Redesigning a minibinder against an archaeal SCP2 domain protein

The target is an SCP2 sterol-binding domain-containing protein from Candidatus Bathyarchaeota archaeon.

Target sequence: MSDPFSILKENLEGNLDRITPVIKGWSKVFQFKVSDGEPFYIEFKNDKATVVKGEHKSPIATLIIKKEDLVKIIRGELDANQAFFKGVLKISGNILETLNLKKVLDTLRK

Starting binder sequence: MSEEEEIERELDEIERELDNEEIKEVIELMRFFLRELRKLKAKPKLSEEEEKEKRSILISLRRLRKQLRELAEEVKRREEEENQ

Structure prediction before any mutation:
């Protein structure tokens, strides 16, 4: 499976019990603009994570990245901080909140 | 004092002033960028790609610095509310 939307949707929505301690009290939207694919966002609300096709009106941060590179980050094959440093991952909005997103993704790779 | 040295000093000051996990994580990221910038600046000659990388790192550091200041102000505000 090489579609980052499908991977994230399955991982986040299927493993709420694993991420609940990290996302408790969050009200945050992270937009993904996949340069060679369709946009989607992750909404953290009511101690849940949902992954939704399209663009949100008011994301806290927007992550711009190629499909292949995003899959590598999800799988832990490419470190997100390294990707940001190298410009492979571009971030607009609140960079600091993307560190919180990284914690959620790191939790799912156990 | 160079921009990098000013940033390092500011990170040290904030870390001493605020015992906060979010602050520590941001400082760690910024220190990573500073270390990588120093490696580039230590080279006698940079490729065109390395010059782009250096500029990008500086832009990112300036963005992170601004956002860190905003976070630090928010953390101080939260602590004041908890003490009332």
């Amino acid at each position: 499976m090489s579609d980052p939307f499908s991977i994230l949707k399955e991982n986040l929505e299927g493993n709420l019990d694993r991420i609940t301690p990290v996302i408790k009290g969050w009200s945050k939207v992270f937009q993904f603009k996949v340069s060679d694919g369709e946009p989607f966002y992750i909404e953290f609300k009511n101690d849940k994570a949902t992954v939704v096709k399209g663009e949100h009106k008011s994301p806290i941060a927007t992550l711009i990245i190629k499909k292949e590179d995003l899959v590598k980050i999800i799988r832990g094959e490419l470190d997100a901080n390294q990707a940001f440093f190298k410009g492979v991952l571009k971030i607009s909005g609140n960079i600091l909140e993307t560190l919180n997103l990284k914690k959620v993704l790191d939790t799912l790779r156990k | 004092m160079s921009e990098e040295e000013e940033i390092e000093r500011e990170l040290d000051e904030i870390e001493r002033e605020l015992d906060n996990e979010e602050i520590k994580e941001v400082i760690e990221l910024m220190r990573f960028f500073l270390r990588e910038l120093r490696k580039l600046k230590a080279k006698p000659k940079l490729s065109e790609e390395e010059e782009k990388e250096k500029r990008s790192i500086l832009i990112s550091l300036r963005r992170l610095r601004k956002q860190l200041r905003e976070l630090a102000e928010e953390v101080k505000r939260r602590e004041e509310e908890e003490n009332q």

All structures and effects on binding described here are computed predictions, not measurements.

The first mutant is E36H, in the binder's second helix, where the glutamate rests against the target's F85. It is expected to leave affinity about the same, so the starting design remains the current lead. Histidine lies against the same ring, which suggests that this contact does not need a negative charge.

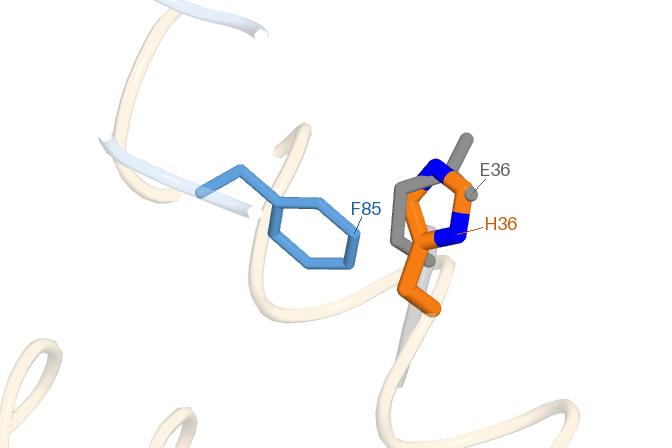
E36H beside the target's F85, with the old side chain in gray, the new one in orange and target residues in blue. Here and below, any dashes link polar atoms that lie close in one sampled model; the text follows the consensus of the predictions, so the two can differ.

Q67E alters a glutamine in the binder's third helix that hydrogen bonds to the target backbone at G93 and I95 and touches N94, I95 and L96. The mutation is expected to reduce affinity sharply. Glutamate keeps the packing and bonds to the backbone of I95 and L96, but loses G93. An amide can both donate and accept hydrogen bonds, whereas a carboxylate only accepts, and this loop probably needs both.

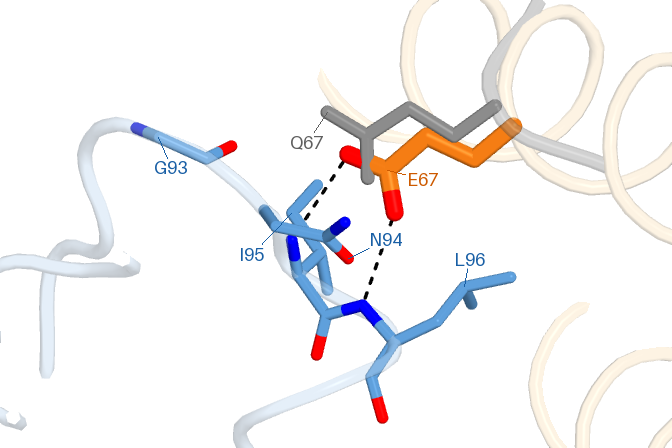
Q67E with target residues G93, N94, I95 and L96.

In the second helix, E25 forms a salt bridge with the target's K103. Reversing its charge with E25K is computed to be highly unfavorable. The new lysine finds no lasting partner on the target, and an attraction has likely become a repulsion.

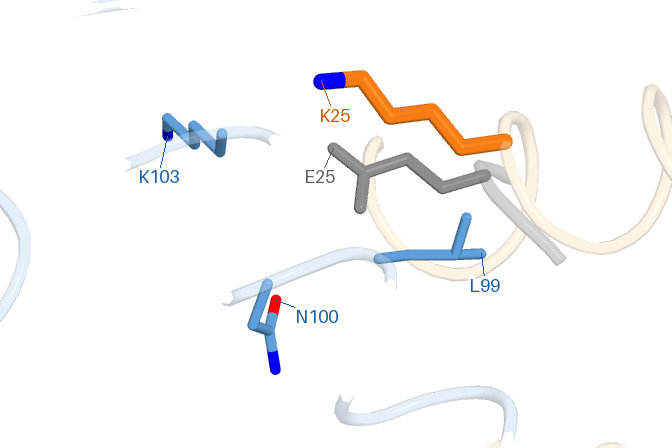
E25K with the target's L99, N100 and K103.

One turn along, L29N replaces a leucine that sits against the target's N81. This is expected to hurt badly, and the binder can no longer be placed on the target with confidence. A small polar amide is presumably a poor substitute for a hydrophobic side chain here.

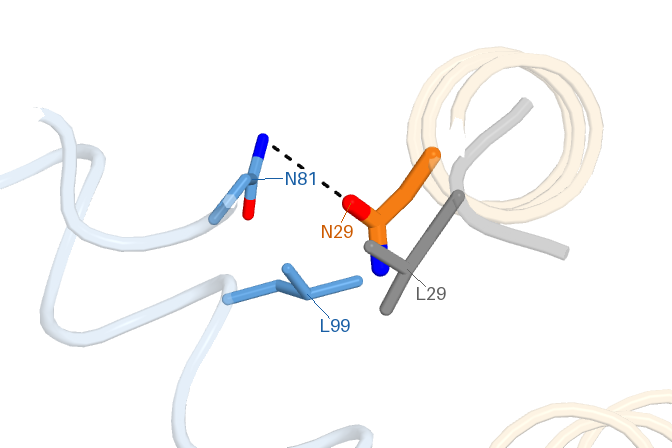
L29N near the target's N81 and L99.

E22D shortens a second-helix glutamate that only grazes the target's N100. Predicted affinity hardly moves, and the mutation is not kept. Aspartate does form a salt bridge with the target's K103, but the binder's E25 already pairs with that lysine, so another partner may add little.

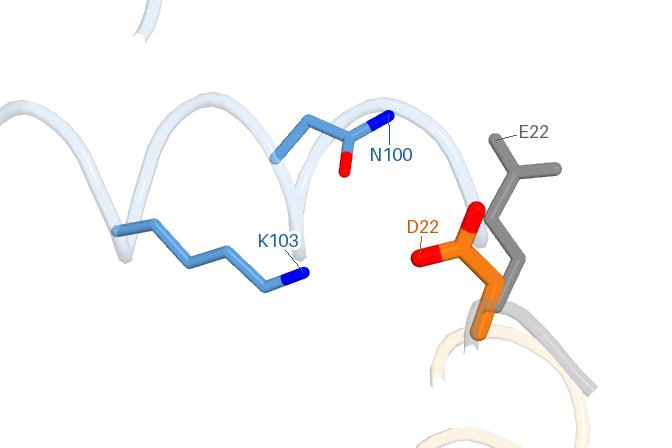
E22D with the target's N100 and K103.

L29F returns to the binder leucine that touches the target's N81. It is expected to enhance affinity, and this mutant becomes the current lead. Phenylalanine keeps N81 and also reaches the target's F84 and L99, apparently filling hydrophobic space that leucine left open.

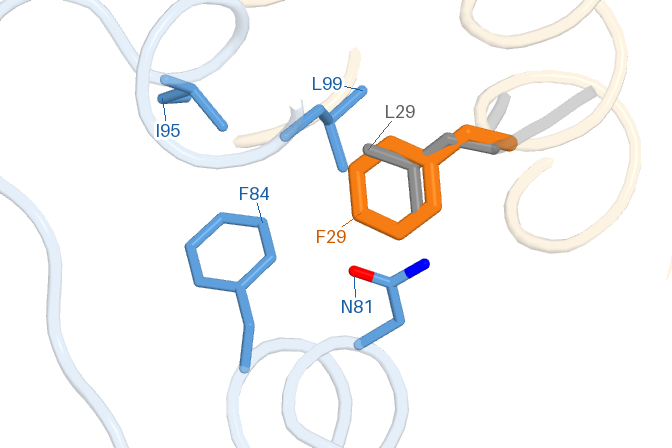
L29F among target residues N81, F84, I95 and L99.

Next, E36V puts valine in place of the glutamate lying on the target's F85. The change is computed to be unfavorable. Valine still touches F85, but elsewhere the binder's Q67 loses a hydrogen bond it makes to the L96 backbone in the current lead. Since histidine was tolerated, valine's short, branched shape, which suits helices poorly, may be the problem.

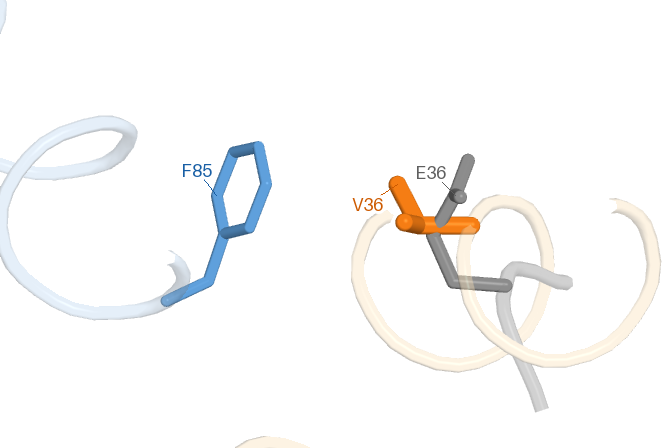
E36V next to the target's F85.

R63I/L64G/L68F changes the third helix. R63 hydrogen bonds to the target backbone at I91 and G93, both R63 and L64 contact I95, and L68 just brushes L96. Together the mutations are expected to reduce affinity greatly. I63 still touches I95 but cannot make the side-chain hydrogen bonds, while G64 and F68 only skim L96. The binder seems to shift: its L71 leaves L96, its F29 gains I95 and L96, and its E53 forms a salt bridge with K86. Lost hydrogen bonds and a glycine within a helix are both plausible causes.

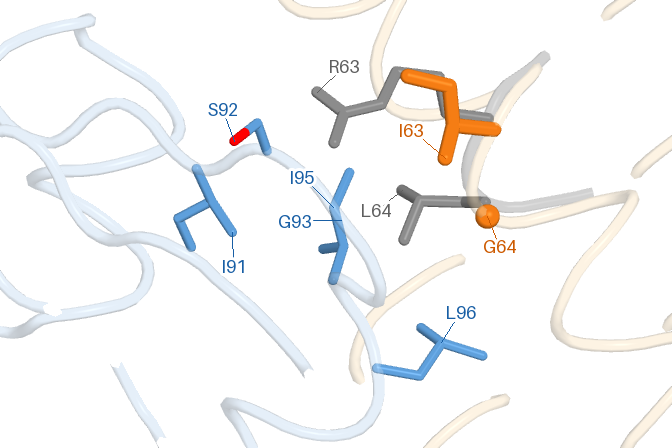
R63I and L64G with target residues I91, S92, G93, I95 and L96.

F33L/K52R/S60N spans the second and third helices. F33 lies against the target's F84 and F85, K52 has no consistent contact, and S60 is marginally in touch with F84. The combination is expected to help, and it takes over as the current lead. L33 keeps both rings, N60 settles against F84, and R52 stays out of contact. The binder's F32 also gains contact with N81 and Q82, and its L40 with F85. The helices may now sit more snugly, though no one mutation can be credited.

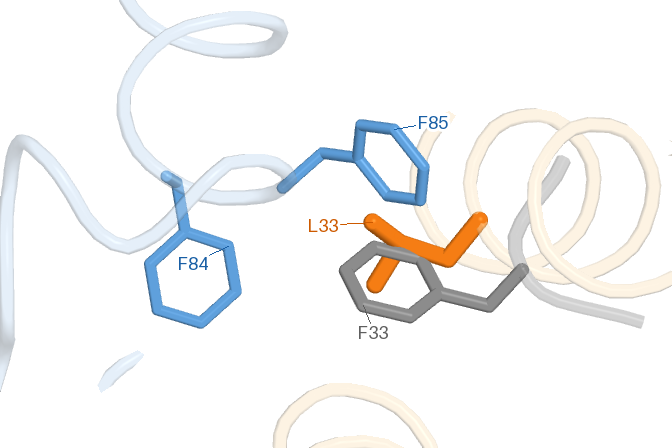
F33L against the target's F84 and F85.

In E36I/E53Q/Q67L, the outgoing residues are E36 on the target's F85, third-helix E53 on K86, and Q67, which bonds to the backbone of G93 and I95. This mutant is computed to be strongly unfavorable and yields no reliable binding arrangement. Leucine cannot replace the glutamine's hydrogen bonds, and isoleucine is branched like the valine tried at 36, but their effects cannot be separated from each other or from E53Q.

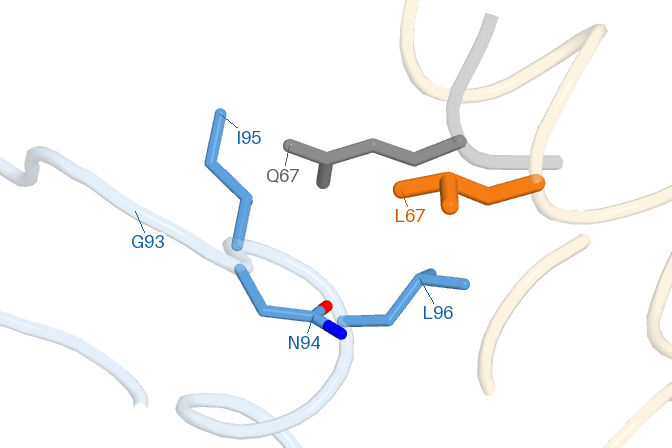
Q67L beside target residues G93, N94, I95 and L96.

L64G, now on its own, removes the binder side chain that meets the target's I95. Affinity is expected to fall steeply, and the modelled placement of the binder becomes uncertain. Glycine offers no side chain for packing and probably loosens the helix that carries R63 and Q67. It could account for much of the loss with R63I/L64G/L68F.

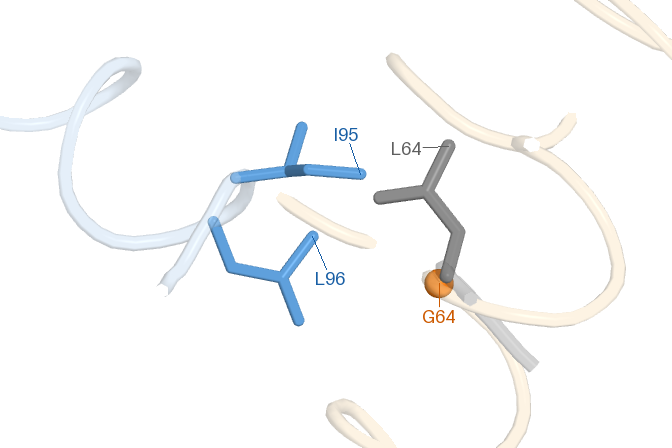
L64G with the target's I95 and L96.

N60D swaps the binder asparagine on the target's F84 for an acid of similar shape. It is expected to hurt binding. Aspartate still touches F84, while the binder's E53 loses K86 and its E22 gains a hydrogen bond to N100. A negative charge is likely costly to shield from water beside a hydrophobic ring.

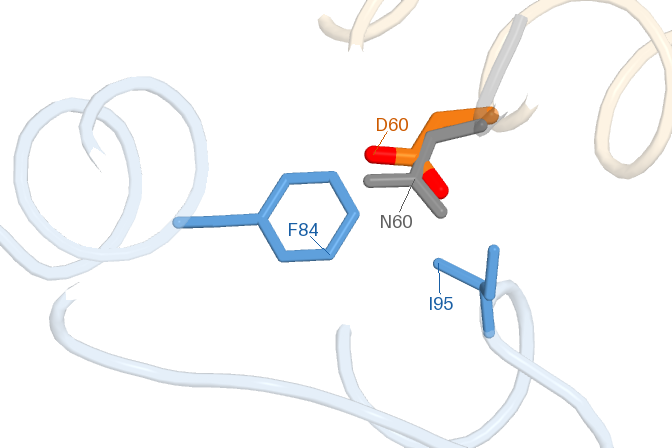
N60D near the target's F84 and I95.

The binder's F29 contacts the target's N81, F84 and L99, and F29I exchanges it for isoleucine. A large reduction in affinity is expected. Isoleucine reaches only L99, and other binder residues pull away: F32 from Q82, L33 from F84 and L40 from F85. Hydrophobicity alone seems insufficient without the right reach and shape.

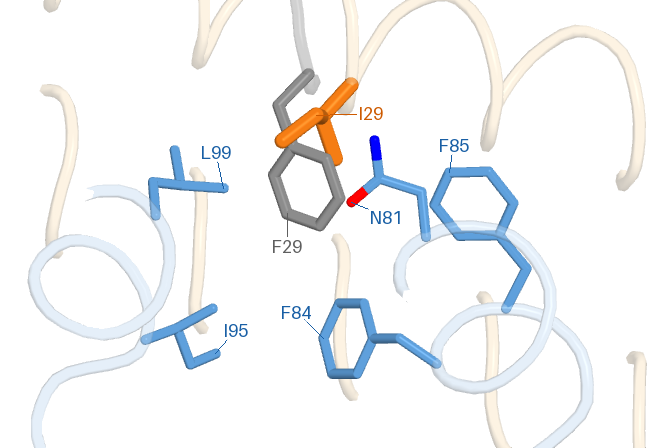
F29I with target residues N81, F84, F85, I95 and L99.

E22K reverses the charge of the binder residue at the fringe of the target's N100. The computed effect is neutral, so the current lead stands. Lysine hydrogen bonds to N100 and the L96 backbone, and the binder's E25 picks up L99. As with aspartate, new polar contacts here bring no predicted gain, perhaps because water serves as well at this edge.

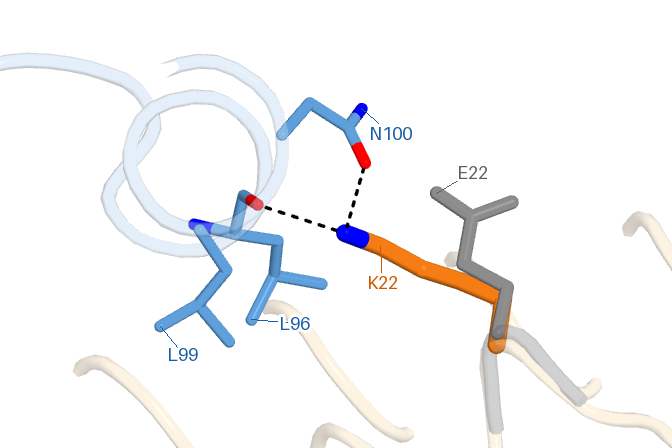
E22K with the target's L96, L99 and N100.

E25Y puts an aromatic ring where the binder's glutamate lies along the target's K103 and pairs with its charge. This is expected to hurt a great deal. Tyrosine touches L99 and K103, but the salt bridge is gone, and the binder's F32 loses Q82. Together with E25K, this points to the negative charge as the important feature.

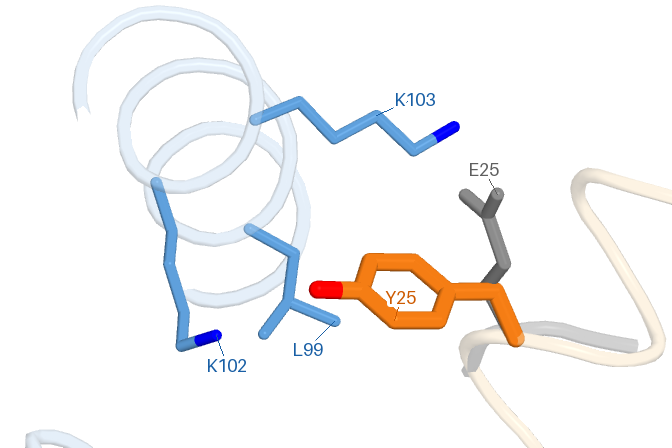
E25Y with the target's L99, K102 and K103.

F29Y adds a hydroxyl to the binder ring nestled among the target's N81, F84 and L99. The mutation is computed to be very unfavorable. Tyrosine keeps those neighbors, yet the binder's L33 loses F84 and its L40 loses F85. There may be no room or bonding partner for the hydroxyl, so that it nudges the helix away.

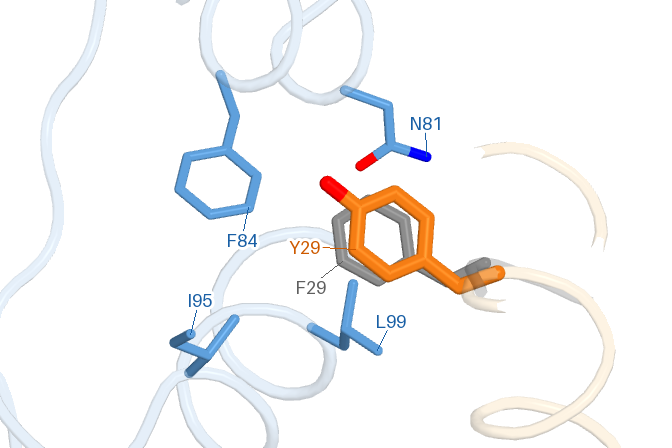
F29Y among target residues N81, F84, I95 and L99.

F32T shrinks a second-helix residue that covers the target's N81, Q82 and F85. Little change in affinity is expected, and the mutation is not carried forward. Threonine retains only F85. The binder's F29 gains F85, but its L33 loses F84, and its E36 and L40 both lose F85. The contacts do not explain why these losses cost so little.

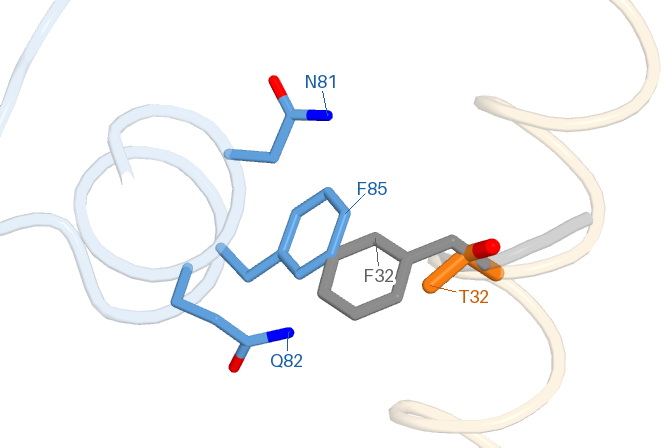
F32T with the target's N81, Q82 and F85.

I57A trims a third-helix isoleucine that leans on the target's F85. It is expected to enhance affinity, making this the current lead. Alanine still touches F85, while the binder's F32 loses that ring. No added contact explains the gain, but alanine favors helices and may leave F85 more room.

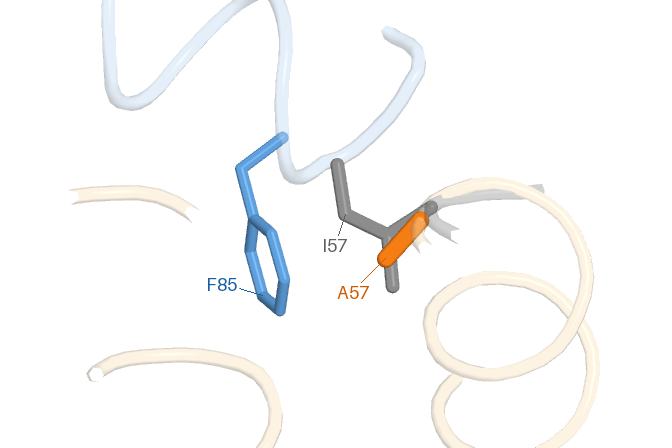
I57A next to the target's F85.

V26T/E53Q/L64A changes the binder's V26, which touches the target's L96; E53, which contacts F85 and forms a salt bridge with K86; and L64, which meets I95. The set is computed to be about neutral and is not adopted. T26 keeps L96, Q53 keeps its packing without the salt bridge, and A64 only brushes I95 and L96. Elsewhere the binder's L71 loses L96, while F29 gains I95, F32 regains F85 and E36 hydrogen bonds to Q82. These gains may offset the losses. The tolerance of alanine also suggests that L64G hurt largely by weakening the helix.

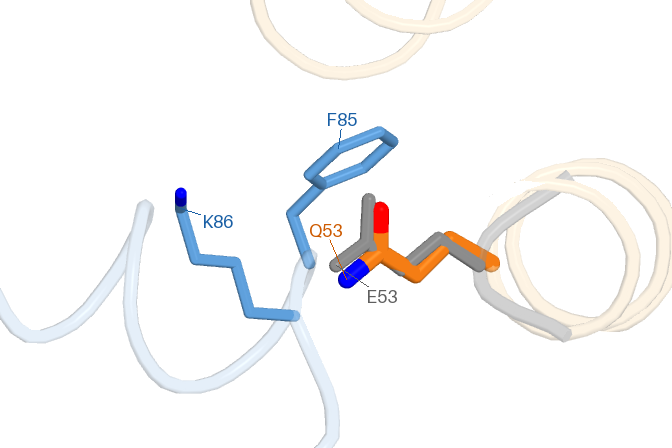
E53Q with the target's F85 and K86.

The best design overall is the lead reached with I57A, which carries L29F/F33L/K52R/I57A/S60N. It has a confidently modelled interface and is expected to bind far more strongly than the starting design.

Final binder sequence: MSEEEEIERELDEIERELDNEEIKEVIEFMRFLLRELRKLKAKPKLSEEEEREKRSALINLRRLRKQLRELAEEVKRREEEENQ

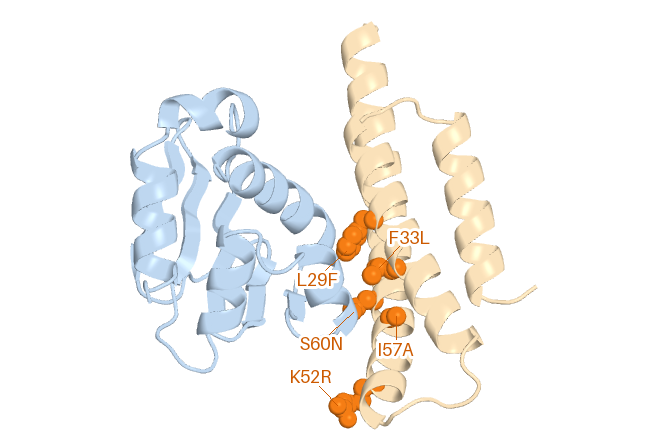
The final complex, with the target in pale blue, the binder in pale orange and side chains that differ from the start as orange spheres.

For this target, the predictions favor a hydrophobic center with specific polar contacts around it. Phenylalanine is the best residue tried at binder position 29, against the target's N81, F84 and L99. Around the target's F84 and F85, they favor a small alanine at 57 and a neutral residue at 60, with L33 and N60 supported as part of a combination. The binder also needs an acid at 25 for the target's K103 and glutamine at 67 for the backbone around G93 to L96. Its R63 bonds to the same region and is worth keeping, although it was never changed alone.

The predictions argue against asparagine, isoleucine or tyrosine at binder position 29, lysine or tyrosine at 25, valine at 36, aspartate at 60, glycine at 64 and glutamate at 67. Positions 22 and 32 look more forgiving, and extra polar contacts from 22 bring no computed benefit.